Researcher: The target is dihydrofolate reductase from Hartmannella cantabrigiensis: MNGFALVVAVTKTMGIGNKGGLPWSSIRGDMNFFKKITSETKDAAKQNAVTMGRKTYVGIPAKFRPLSNRVNIVISTNANLRKEESIPDSVHIVDSFELAVTKAYSLPNIENVFVIGGSSVYAEAMKHPQCKTIFYTNILTPDFTCDTFFPKIEENVFKVTSRSDLQQEGETSYEFLTYSGV

The starting nanobody is: EVQLVESGGGLVQPGGSLRLSCAASGRLSSDGLMGWYRQAPGKGRELVAGIRLDTGSTGYADSVKGRFTISRDNAKNTLYLQMNSLRPEDTAVYYCAFHRFLKTRNKYYVTSYWGQGTLVTVSS

Modelled complex:
């Protein structure tokens, strides 16, 4: 059974969200990276799956959800979620993280599986034995206001194996890290 | 506390060069970012070059790539910005900044220190 990867952008204060959305208005380099890493496949006949909690899904602007060219899997125990949020039949809704992983690997023509939030889903995913990689956008400055945070990465479990050059965009400085399981 | 003092600004012709210096006094942590910001009149502040203190990794705004070089002399506790091929649009007040990344038990925070700025004017 293949491993899955997390994709996240995190401030130096471990922040990932503010008031139900991103702490920043736009970091285009990170948006481009996110789309690229979660959409690209080596096999043109396959797609990737993206797994997320309910709050993350509804936090995507309505015109951009479900995320295109990726199989969307939403974790929720709300049996009425599909009707309440007008979620298309193409989106899979499961009631636990473990069922999300099982569903992702049961689907035909899935190449890679990504976990894209939120905080509680990241925490559960990071403890899972199939979590192999964290694609971690490390936002160094500014110190954005945050109310939602990424869980601590245990450095005896994950180590940085790749680091990009510094990226500068407006007032924002960031870098792309890859953490890999040890 | 950290104090930052910039020098090296001045009037220069288009195509010319300047080297800015930022002398730091006080303890610079191993986990931090130093950078050069600029602000032209009526415009927002822009981070033009940065350097990670623990790794030496550098980064540049697209507007200055290939023309500006950030470097650091650890022995002198000094940050430099070499500015070549200067253009009128590079005219601004240039600020040195240090962003200290700190962790205390389970809380993370950032403390920032700024210099007073040095004026660079690129004009015929």
């Amino acid at each position: 059974m293949n491993g899955f990867a997390l994709v996240v952008a995190v401030t130096k204060t471990m922040g990932i969200g503010n008031k139900g959305g991103l702490p920043w208005s736009s970091i285009r380099g990170d948006m481009n990276f996110f789309k690229k890493i979660t959409s690209e496949t080596k096999d043109a006949a396959k797609q990737n799956a993206v797994t997320m909690g309910r709050k993350t899904y509804v936090g995507i602007p309505a015109k951009f959800r479900p995320l295109s060219n990726r199989v969307n899997i939403v974790i929720s125990t709300n049996a009425n979620l599909r009707k309440e949020e007008s979620i298309p039949d193409s989106v899979h809704i499961v009631d636990s993280f473990e069922l999300a992983v099982t569903k992702a690997y049961s689907l035909p023509n899935i190449e890679n599986v990504f976990v894209i939030g939120g905080s509680s889903v990241y925490a559960e995913a990071m403890k899972h034995p199939q979590c192999k990689t964290i694609f971690y956008t490390n936002i160094l400055t500014p110190d954005f206001t945050c109310d939602t945070f990424f869980p601590k990465i245990e450095e005896n479990v994950f180590k940085v194996t790749s680091r990009s050059d510094l990226q500068q965009e407006g007032e924002t400085s960031y870098e792309f890290l890859t953490y890999s399981g040890v | 506390e950290v104090q930052l003092v910039e020098s090296g600004g001045g009037l220069v012709q288009p195509g010319g060069s300047l080297r800015l210096s930022c002398a730091a006094s006080g303890r610079l942590s191993s986990d931090g970012l130093m950078g050069w910001y600029r602000q032209a009149p009526g415009k927002g502040r822009e981070l033009v070059a940065g350097i990670r203190l623990d790794t030496g990794s550098t980064g540049y705004a697209d507007s200055v790539k290939g023309r500006f070089t950030i470097s650091r002399d650890n022995a002198k506790n000094t940050l430099y910005l070499q500015m070549n091929s200067l253009r009128p649009e590079d005219t601004a007040v240039y600020y040195c900044a240090f962003h200290r990344f700190l962790k205390t038990r389970n809380k993370y925070y950032v403390t920032s220190y700024w210099g007073q700025g040095t004026l660079v004017t690129v004009s015929s």

Modeller: All structures and binding outcomes here are computed predictions, not measurements.

Researcher: The first round is p.Asp31Tyr/p.Phe101Tyr. The binder's Asp31, in CDR1, forms a salt bridge with target Lys12, and its Phe101, in CDR3, rests against target Lys12 and Leu140. Is the pair tolerated without loss of affinity?

Modeller: No, predicted affinity falls sharply, so the starting design remains the current lead. No reliable pose emerges. Losing the charge pair or adding a hydroxyl at 101 could be responsible.

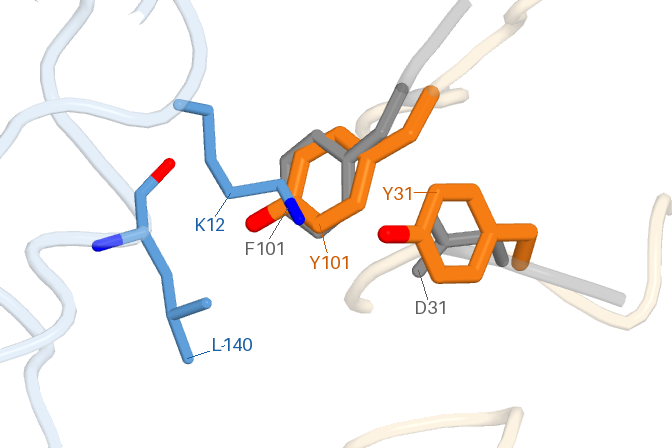
Swaps p.Asp31Tyr/p.Phe101Tyr near target Lys12 and Leu140, with old side chains gray, new ones orange and target residues blue. In every panel, a dashed line is a polar contact in that particular model; some don't hold up in repeat predictions, and the text doesn't count them.

Researcher: In CDR2, Gly50 grazes target Leu166 and Gln168, and Gly59's backbone hydrogen-bonds to that glutamine. How does p.Gly50His/p.Gly59Ser stack up against the current lead?

Modeller: Far behind on predicted binding, with no dependable placement. One or both glycine sites may lack room for a side chain.

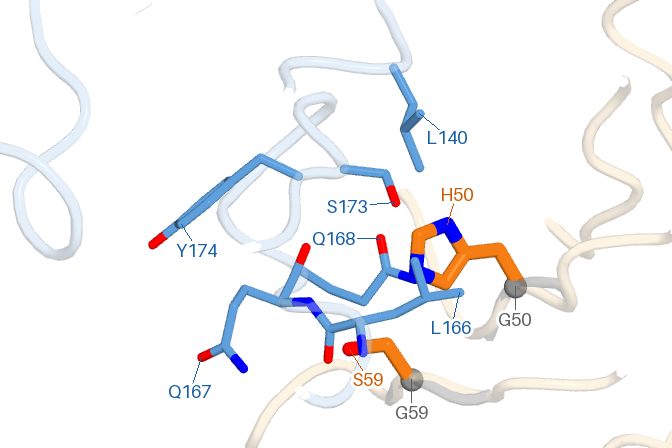
Swaps p.Gly50His/p.Gly59Ser near target Leu166 and Gln168.

Researcher: Thr58 in CDR2 brushes target Asp165 and Leu166, while Val110 in CDR3 sits against target Asp143. How does p.Thr58Lys/p.Val110Ala affect recognition?

Modeller: Predicted recognition suffers, so the pair is dropped. Lys58 only skims target Leu166, and Ala110 makes no lasting contact. Alanine may be too short to replace valine's packing, though the swaps aren't separated.

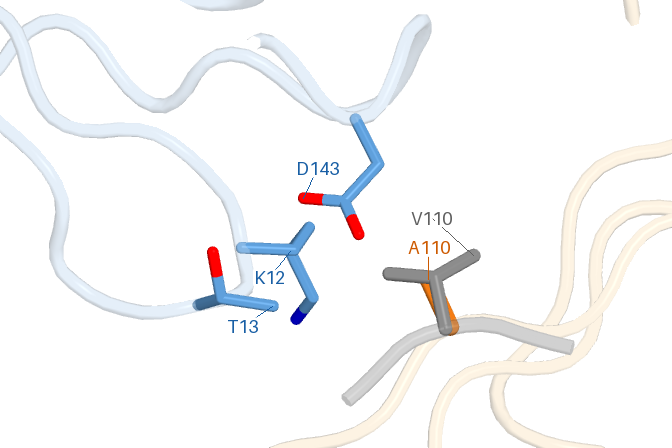
Swap p.Val110Ala near target Asp143.

Researcher: Arg52 in CDR2 lies against target Leu140 and Leu166 and forms a salt bridge with target Glu175, close to the target's positive Lys12 and Arg163. Any binding penalty from p.Arg52Leu?

Modeller: None; it's a predicted bonus, and this becomes the current lead. Leu52 keeps both leucine contacts. Hydrophobic packing without the repulsion between like charges probably outweighs the lost salt bridge.

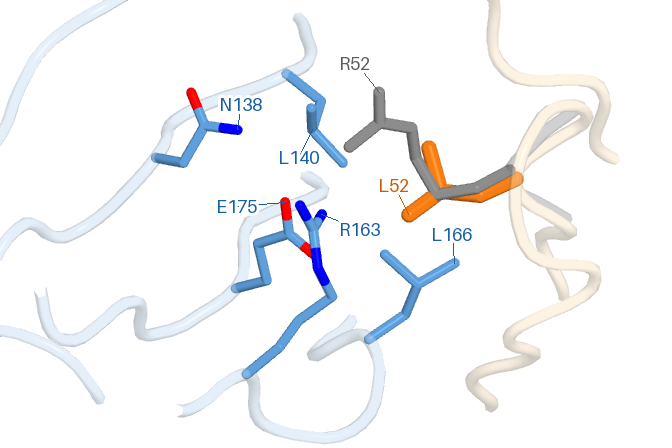
Swap p.Arg52Leu among target Leu140, Arg163, Leu166 and Glu175.

Researcher: Ser57 in CDR2 lightly touches target Ser164, Asp165 and Leu166, while Arg100 in CDR3 has no stable target contact. Is p.Ser57Asn/p.Arg100Gln tolerated?

Modeller: Yes, and computed affinity even improves, so both swaps carry forward. Asn57 hydrogen-bonds to the backbone of target Ser164, while Gln100 stays unengaged. Closer contact at 57 may help, but so might removing a positive charge at 100.

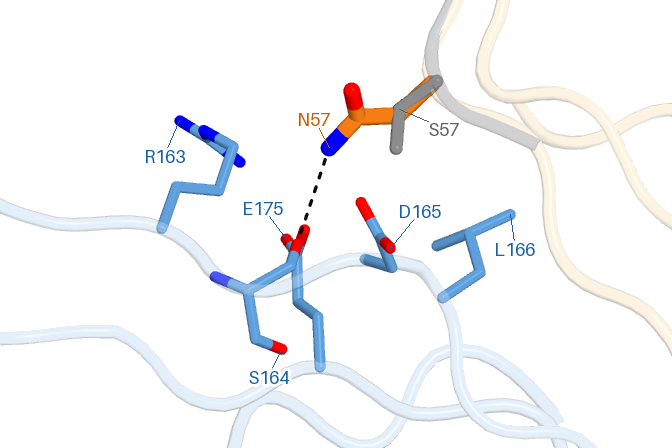
Swap p.Ser57Asn beside target Ser164, Asp165 and Leu166.

Researcher: Given Asn57's hydrogen bond to target Ser164, how does p.Asn57Val compare with the current lead?

Modeller: Roughly level in predicted binding, so Asn57 stays. Valine leans on target Asp165 instead, which suggests compact packing can stand in for that bond.

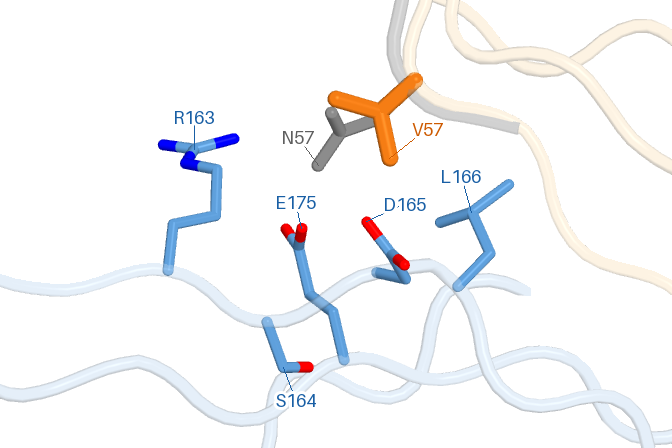
Swap p.Asn57Val beside target Ser164 and Asp165.

Researcher: In CDR3, Phe101 contacts target Lys12 and Leu140, and Tyr109 just reaches target Thr13. What does p.Phe101Leu/p.Tyr109Ile do to recognition?

Modeller: Modelled recognition suffers badly, and neither swap is kept. There is no trustworthy pose. Branched side chains may fit poorly where flat rings sat, though either swap could be the cause.

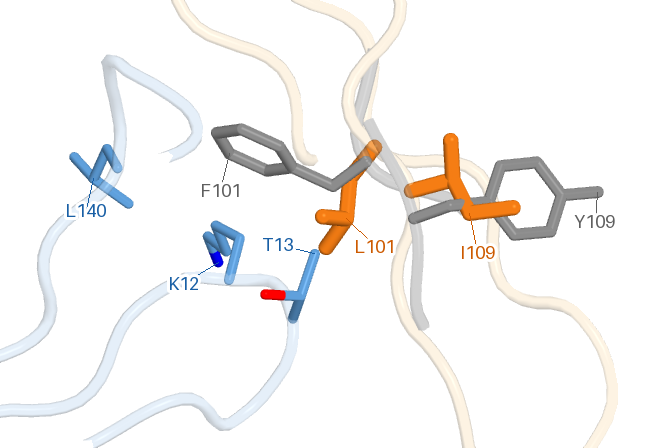
Swaps p.Phe101Leu/p.Tyr109Ile near target Lys12, Thr13 and Leu140.

Researcher: In CDR2, Thr55 has only glancing contact with target Arg163, as does Thr58 with target Asp165 and Leu166. Any penalty from p.Thr55Gly/p.Thr58Lys?

Modeller: None; predicted binding gains, and both join the current lead. Gly55 has no steady contact, but Lys58 forms a backbone-to-backbone hydrogen bond with target Leu166. Binder Asn57 adds packing on that leucine and a hydrogen bond to target Glu175, and binder Leu33 now reaches target Leu140. Lys58 lacked its bond in the earlier pairing, so glycine's flexibility may let the loop settle closer, but neither swap is isolated.

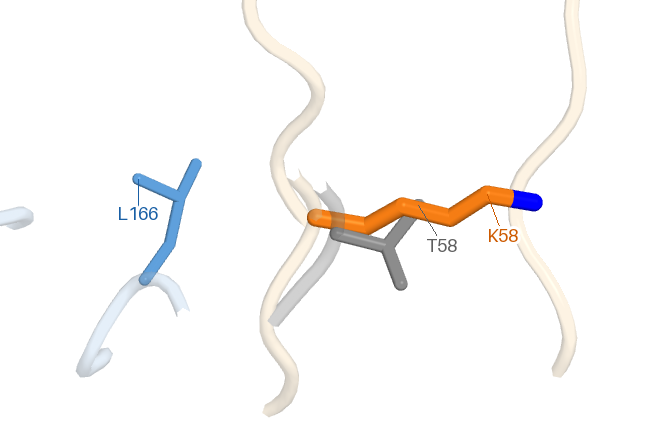
Swap p.Thr58Lys beside target Leu166.

Researcher: Asn57 now engages target Ser164, Asp165, Leu166 and Glu175, and Phe101 still meets target Lys12 and Leu140. Does affinity hold with p.Asn57Gln/p.Phe101Gln?

Modeller: No, a large loss is predicted, and the current lead stands. The binding arrangement is uncertain. Glutamine could overshoot asparagine's hydrogen-bond partners, or be too polar to replace the ring.

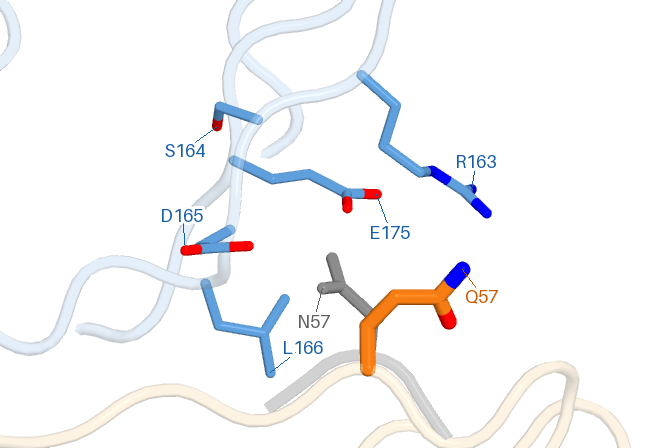
Swap p.Asn57Gln near target Ser164 and Glu175, overlaid on the earlier pose.

Researcher: How does p.Gly50Phe/p.Gly59Asn stack up, with Gly50 skimming target Leu166 and Gln168, and Gly59 bonded to the latter?

Modeller: Far behind the current lead in expected binding, so it is set aside. The variant has no convincing pose. Added bulk may keep the binder's backbone away from the target's Gln168.

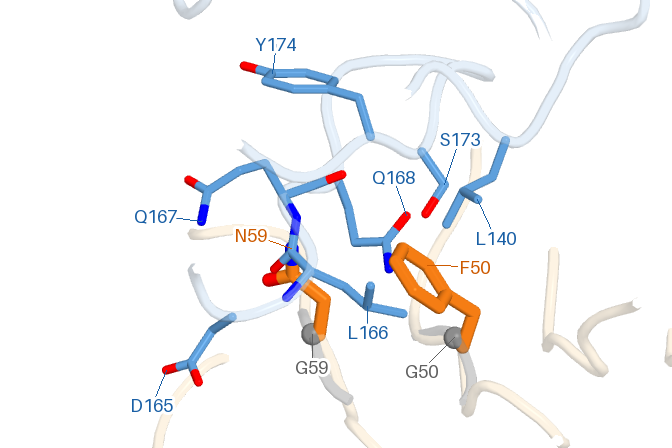
Swaps p.Gly50Phe/p.Gly59Asn near target Leu166, Gln168 and Ser173.

Researcher: Leu33 in CDR1 nestles against target Leu140 and Thr141, and Gly59 has its backbone bond to target Gln168. Can you help me understand the effect of p.Leu33Tyr/p.Gly59Leu on recognition?

Modeller: Predicted recognition is much poorer, and both are discarded. No clear pose is available to inspect. Both swaps enlarge a contacting residue, so crowding at either site is plausible.

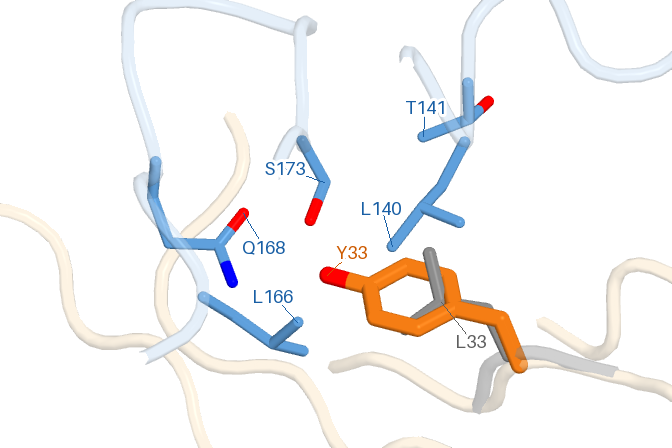
Swap p.Leu33Tyr near target Leu140 and Thr141.

Researcher: Any binding penalty from p.Phe101Asp alone, replacing the ring that lies on target Lys12 and Leu140?

Modeller: Yes, a heavy predicted penalty, so Phe101 stays. The variant cannot be placed reliably. Although aspartate could in principle pair with lysine, this patch probably favors a nonpolar surface against the leucine and the lysine's hydrocarbon stem.

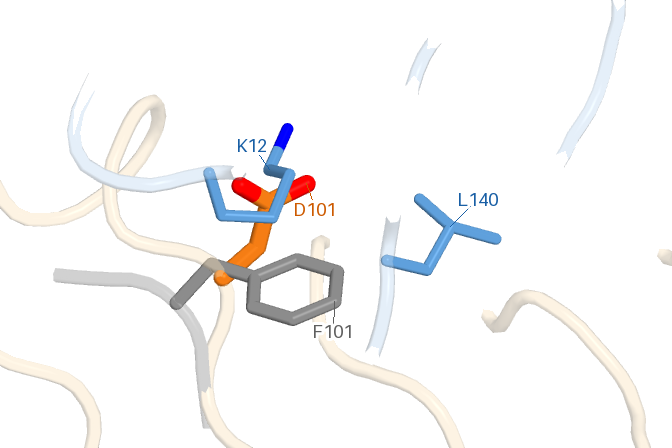
Swap p.Phe101Asp near target Lys12 and Leu140.

Researcher: Gly50 sits at the edge of target Leu166 and Gln168, and Lys58 pairs with that leucine's backbone. Is p.Gly50Gln/p.Lys58Leu tolerated?

Modeller: No, computed affinity drops steeply, leaving the current lead unchanged. The new contacts are unresolved. Leucine can make the same backbone bond, so crowding at 50 is a candidate, but losing lysine may also matter.

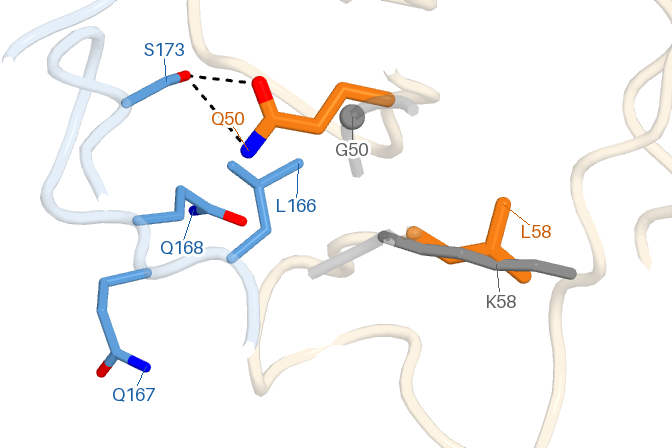
Swaps p.Gly50Gln/p.Lys58Leu near target Leu166 and Gln168.

Researcher: Asn57 hydrogen-bonds to target Ser164 and Glu175 and lies against target Asp165 and Leu166. Where does p.Asn57Phe stand against the current lead?

Modeller: Far behind in modelled binding, so asparagine remains. Phe57 trades those contacts for packing against target Arg163, and binder Leu33 loses target Leu140. Since valine was tolerated in an earlier lead, the ring's bulk probably matters, beyond any lost hydrogen bonds.

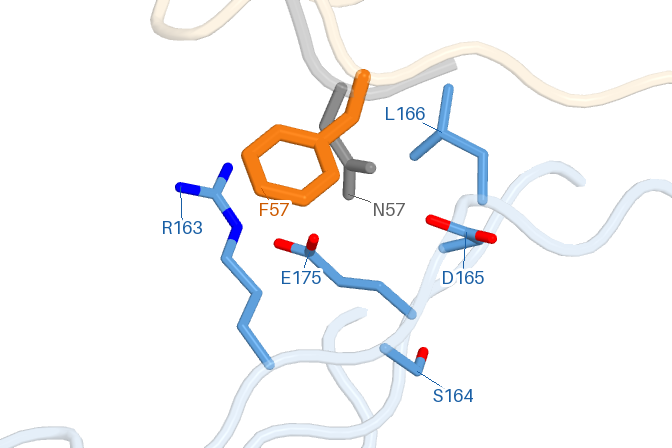
Swap p.Asn57Phe near target Arg163, Ser164 and Glu175.

Researcher: Leu33 and Phe101 share target Leu140, and also touch target Thr141 and Lys12 respectively. What happens to recognition with p.Leu33Ser/p.Phe101Tyr?

Modeller: It is predicted to suffer greatly, and the pair is not adopted. No settled pose appears. Each swap brings a hydroxyl toward a hydrophobic patch, and serine also removes packing surface, so either could hurt.

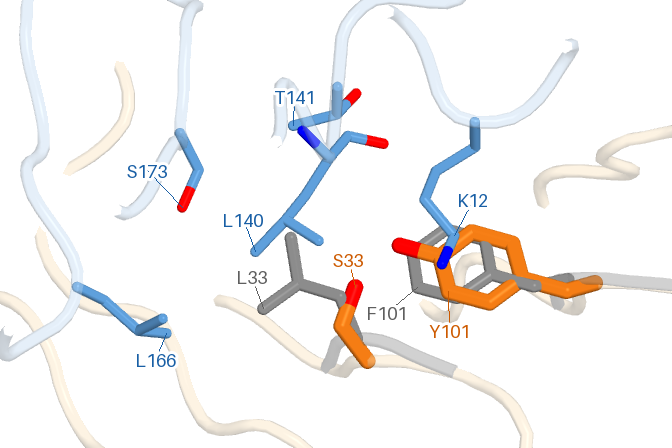
Swaps p.Leu33Ser/p.Phe101Tyr near target Lys12, Leu140 and Thr141.

Researcher: Any penalty from p.Phe101Gln by itself, at the contact with target Lys12 and Leu140?

Modeller: Yes, a large one in predicted binding, so the current lead holds. Again there is no credible pose. Neutral glutamine fares poorly just as aspartate does, pointing to loss of the hydrophobic ring more than to charge.

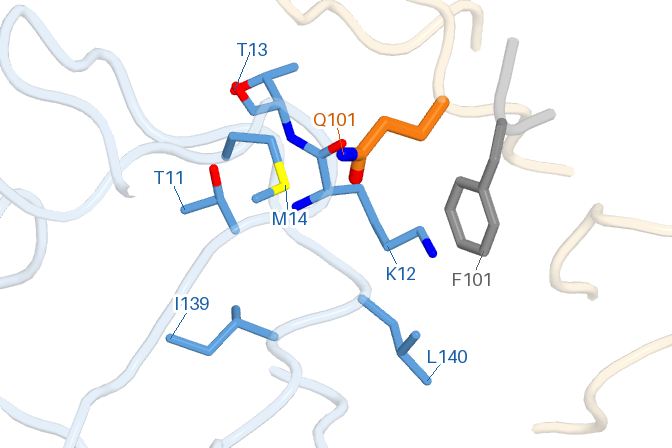
Swap p.Phe101Gln near target Lys12, Met14 and Leu140.

Researcher: Lys58 bonds to the backbone of target Leu166, and Val110 rests on target Asp143. Is p.Lys58Leu/p.Val110Arg tolerated without loss of affinity?

Modeller: No, expected affinity is far lower, and neither carries forward. With the pose in doubt, contacts can't explain why. Arginine might be too long here despite its complementary charge, or Leu58 might unsettle CDR2.

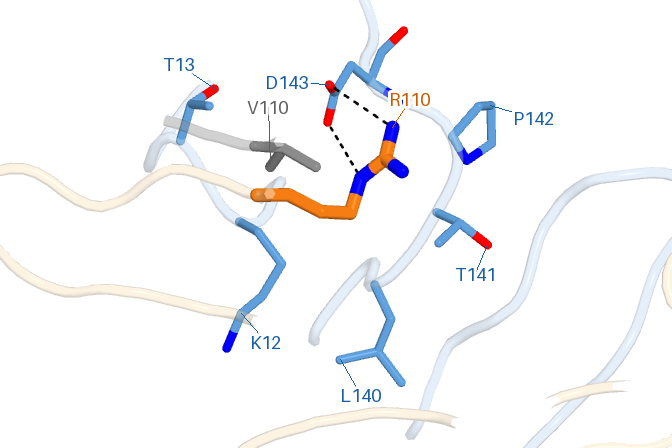
Swap p.Val110Arg near target Thr141, Pro142 and Asp143.

Researcher: Which design comes out best overall?

Modeller: The one carrying p.Arg52Leu/p.Thr55Gly/p.Ser57Asn/p.Thr58Lys/p.Arg100Gln. It has a confidently modelled interface and is predicted to bind far better than the start. Its sequence is: EVQLVESGGGLVQPGGSLRLSCAASGRLSSDGLMGWYRQAPGKGRELVAGILLDGGNKGYADSVKGRFTISRDNAKNTLYLQMNSLRPEDTAVYYCAFHQFLKTRNKYYVTSYWGQGTLVTVSS

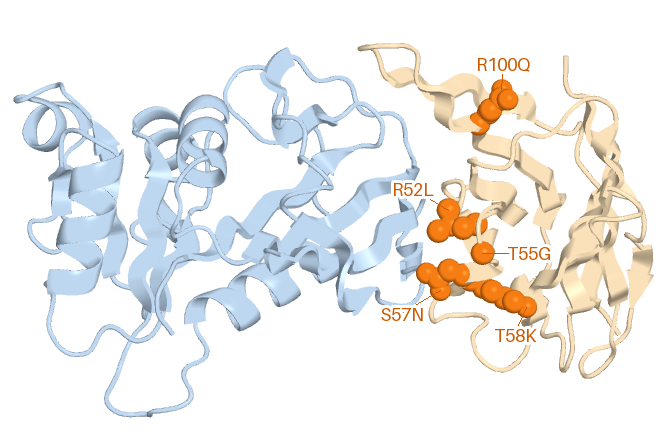
The whole final complex, with the target pale blue, the binder pale orange and side chains that differ from the start as orange spheres.

Researcher: What does this target want from a binder?

Modeller: The predictions favor hydrophobic cover for target Leu140 and Leu166, supplied by binder Leu33, Leu52 and Phe101. Single swaps support leucine over arginine at 52 and the ring over polar residues at 101.

Along target residues 164 to 168, they favor a close-fitting CDR2: compact Asn57, Gly55 together with Lys58, and glycines at 50 and 59. Val110 on target Asp143 also seems worth keeping. Of these, only 57 is examined alone.

Other contacts are never varied: framework Arg45 pairs with target Glu171, framework Leu47 lies along the target's Gln168 to Ser173 stretch, His99 meets target Thr141, and Tyr108 covers target Thr13 and Met14.

The predictions argue against replacing Phe101, restoring Arg52 or putting a bulky ring at 57, and, more tentatively, against adding side chains at 50 and 59.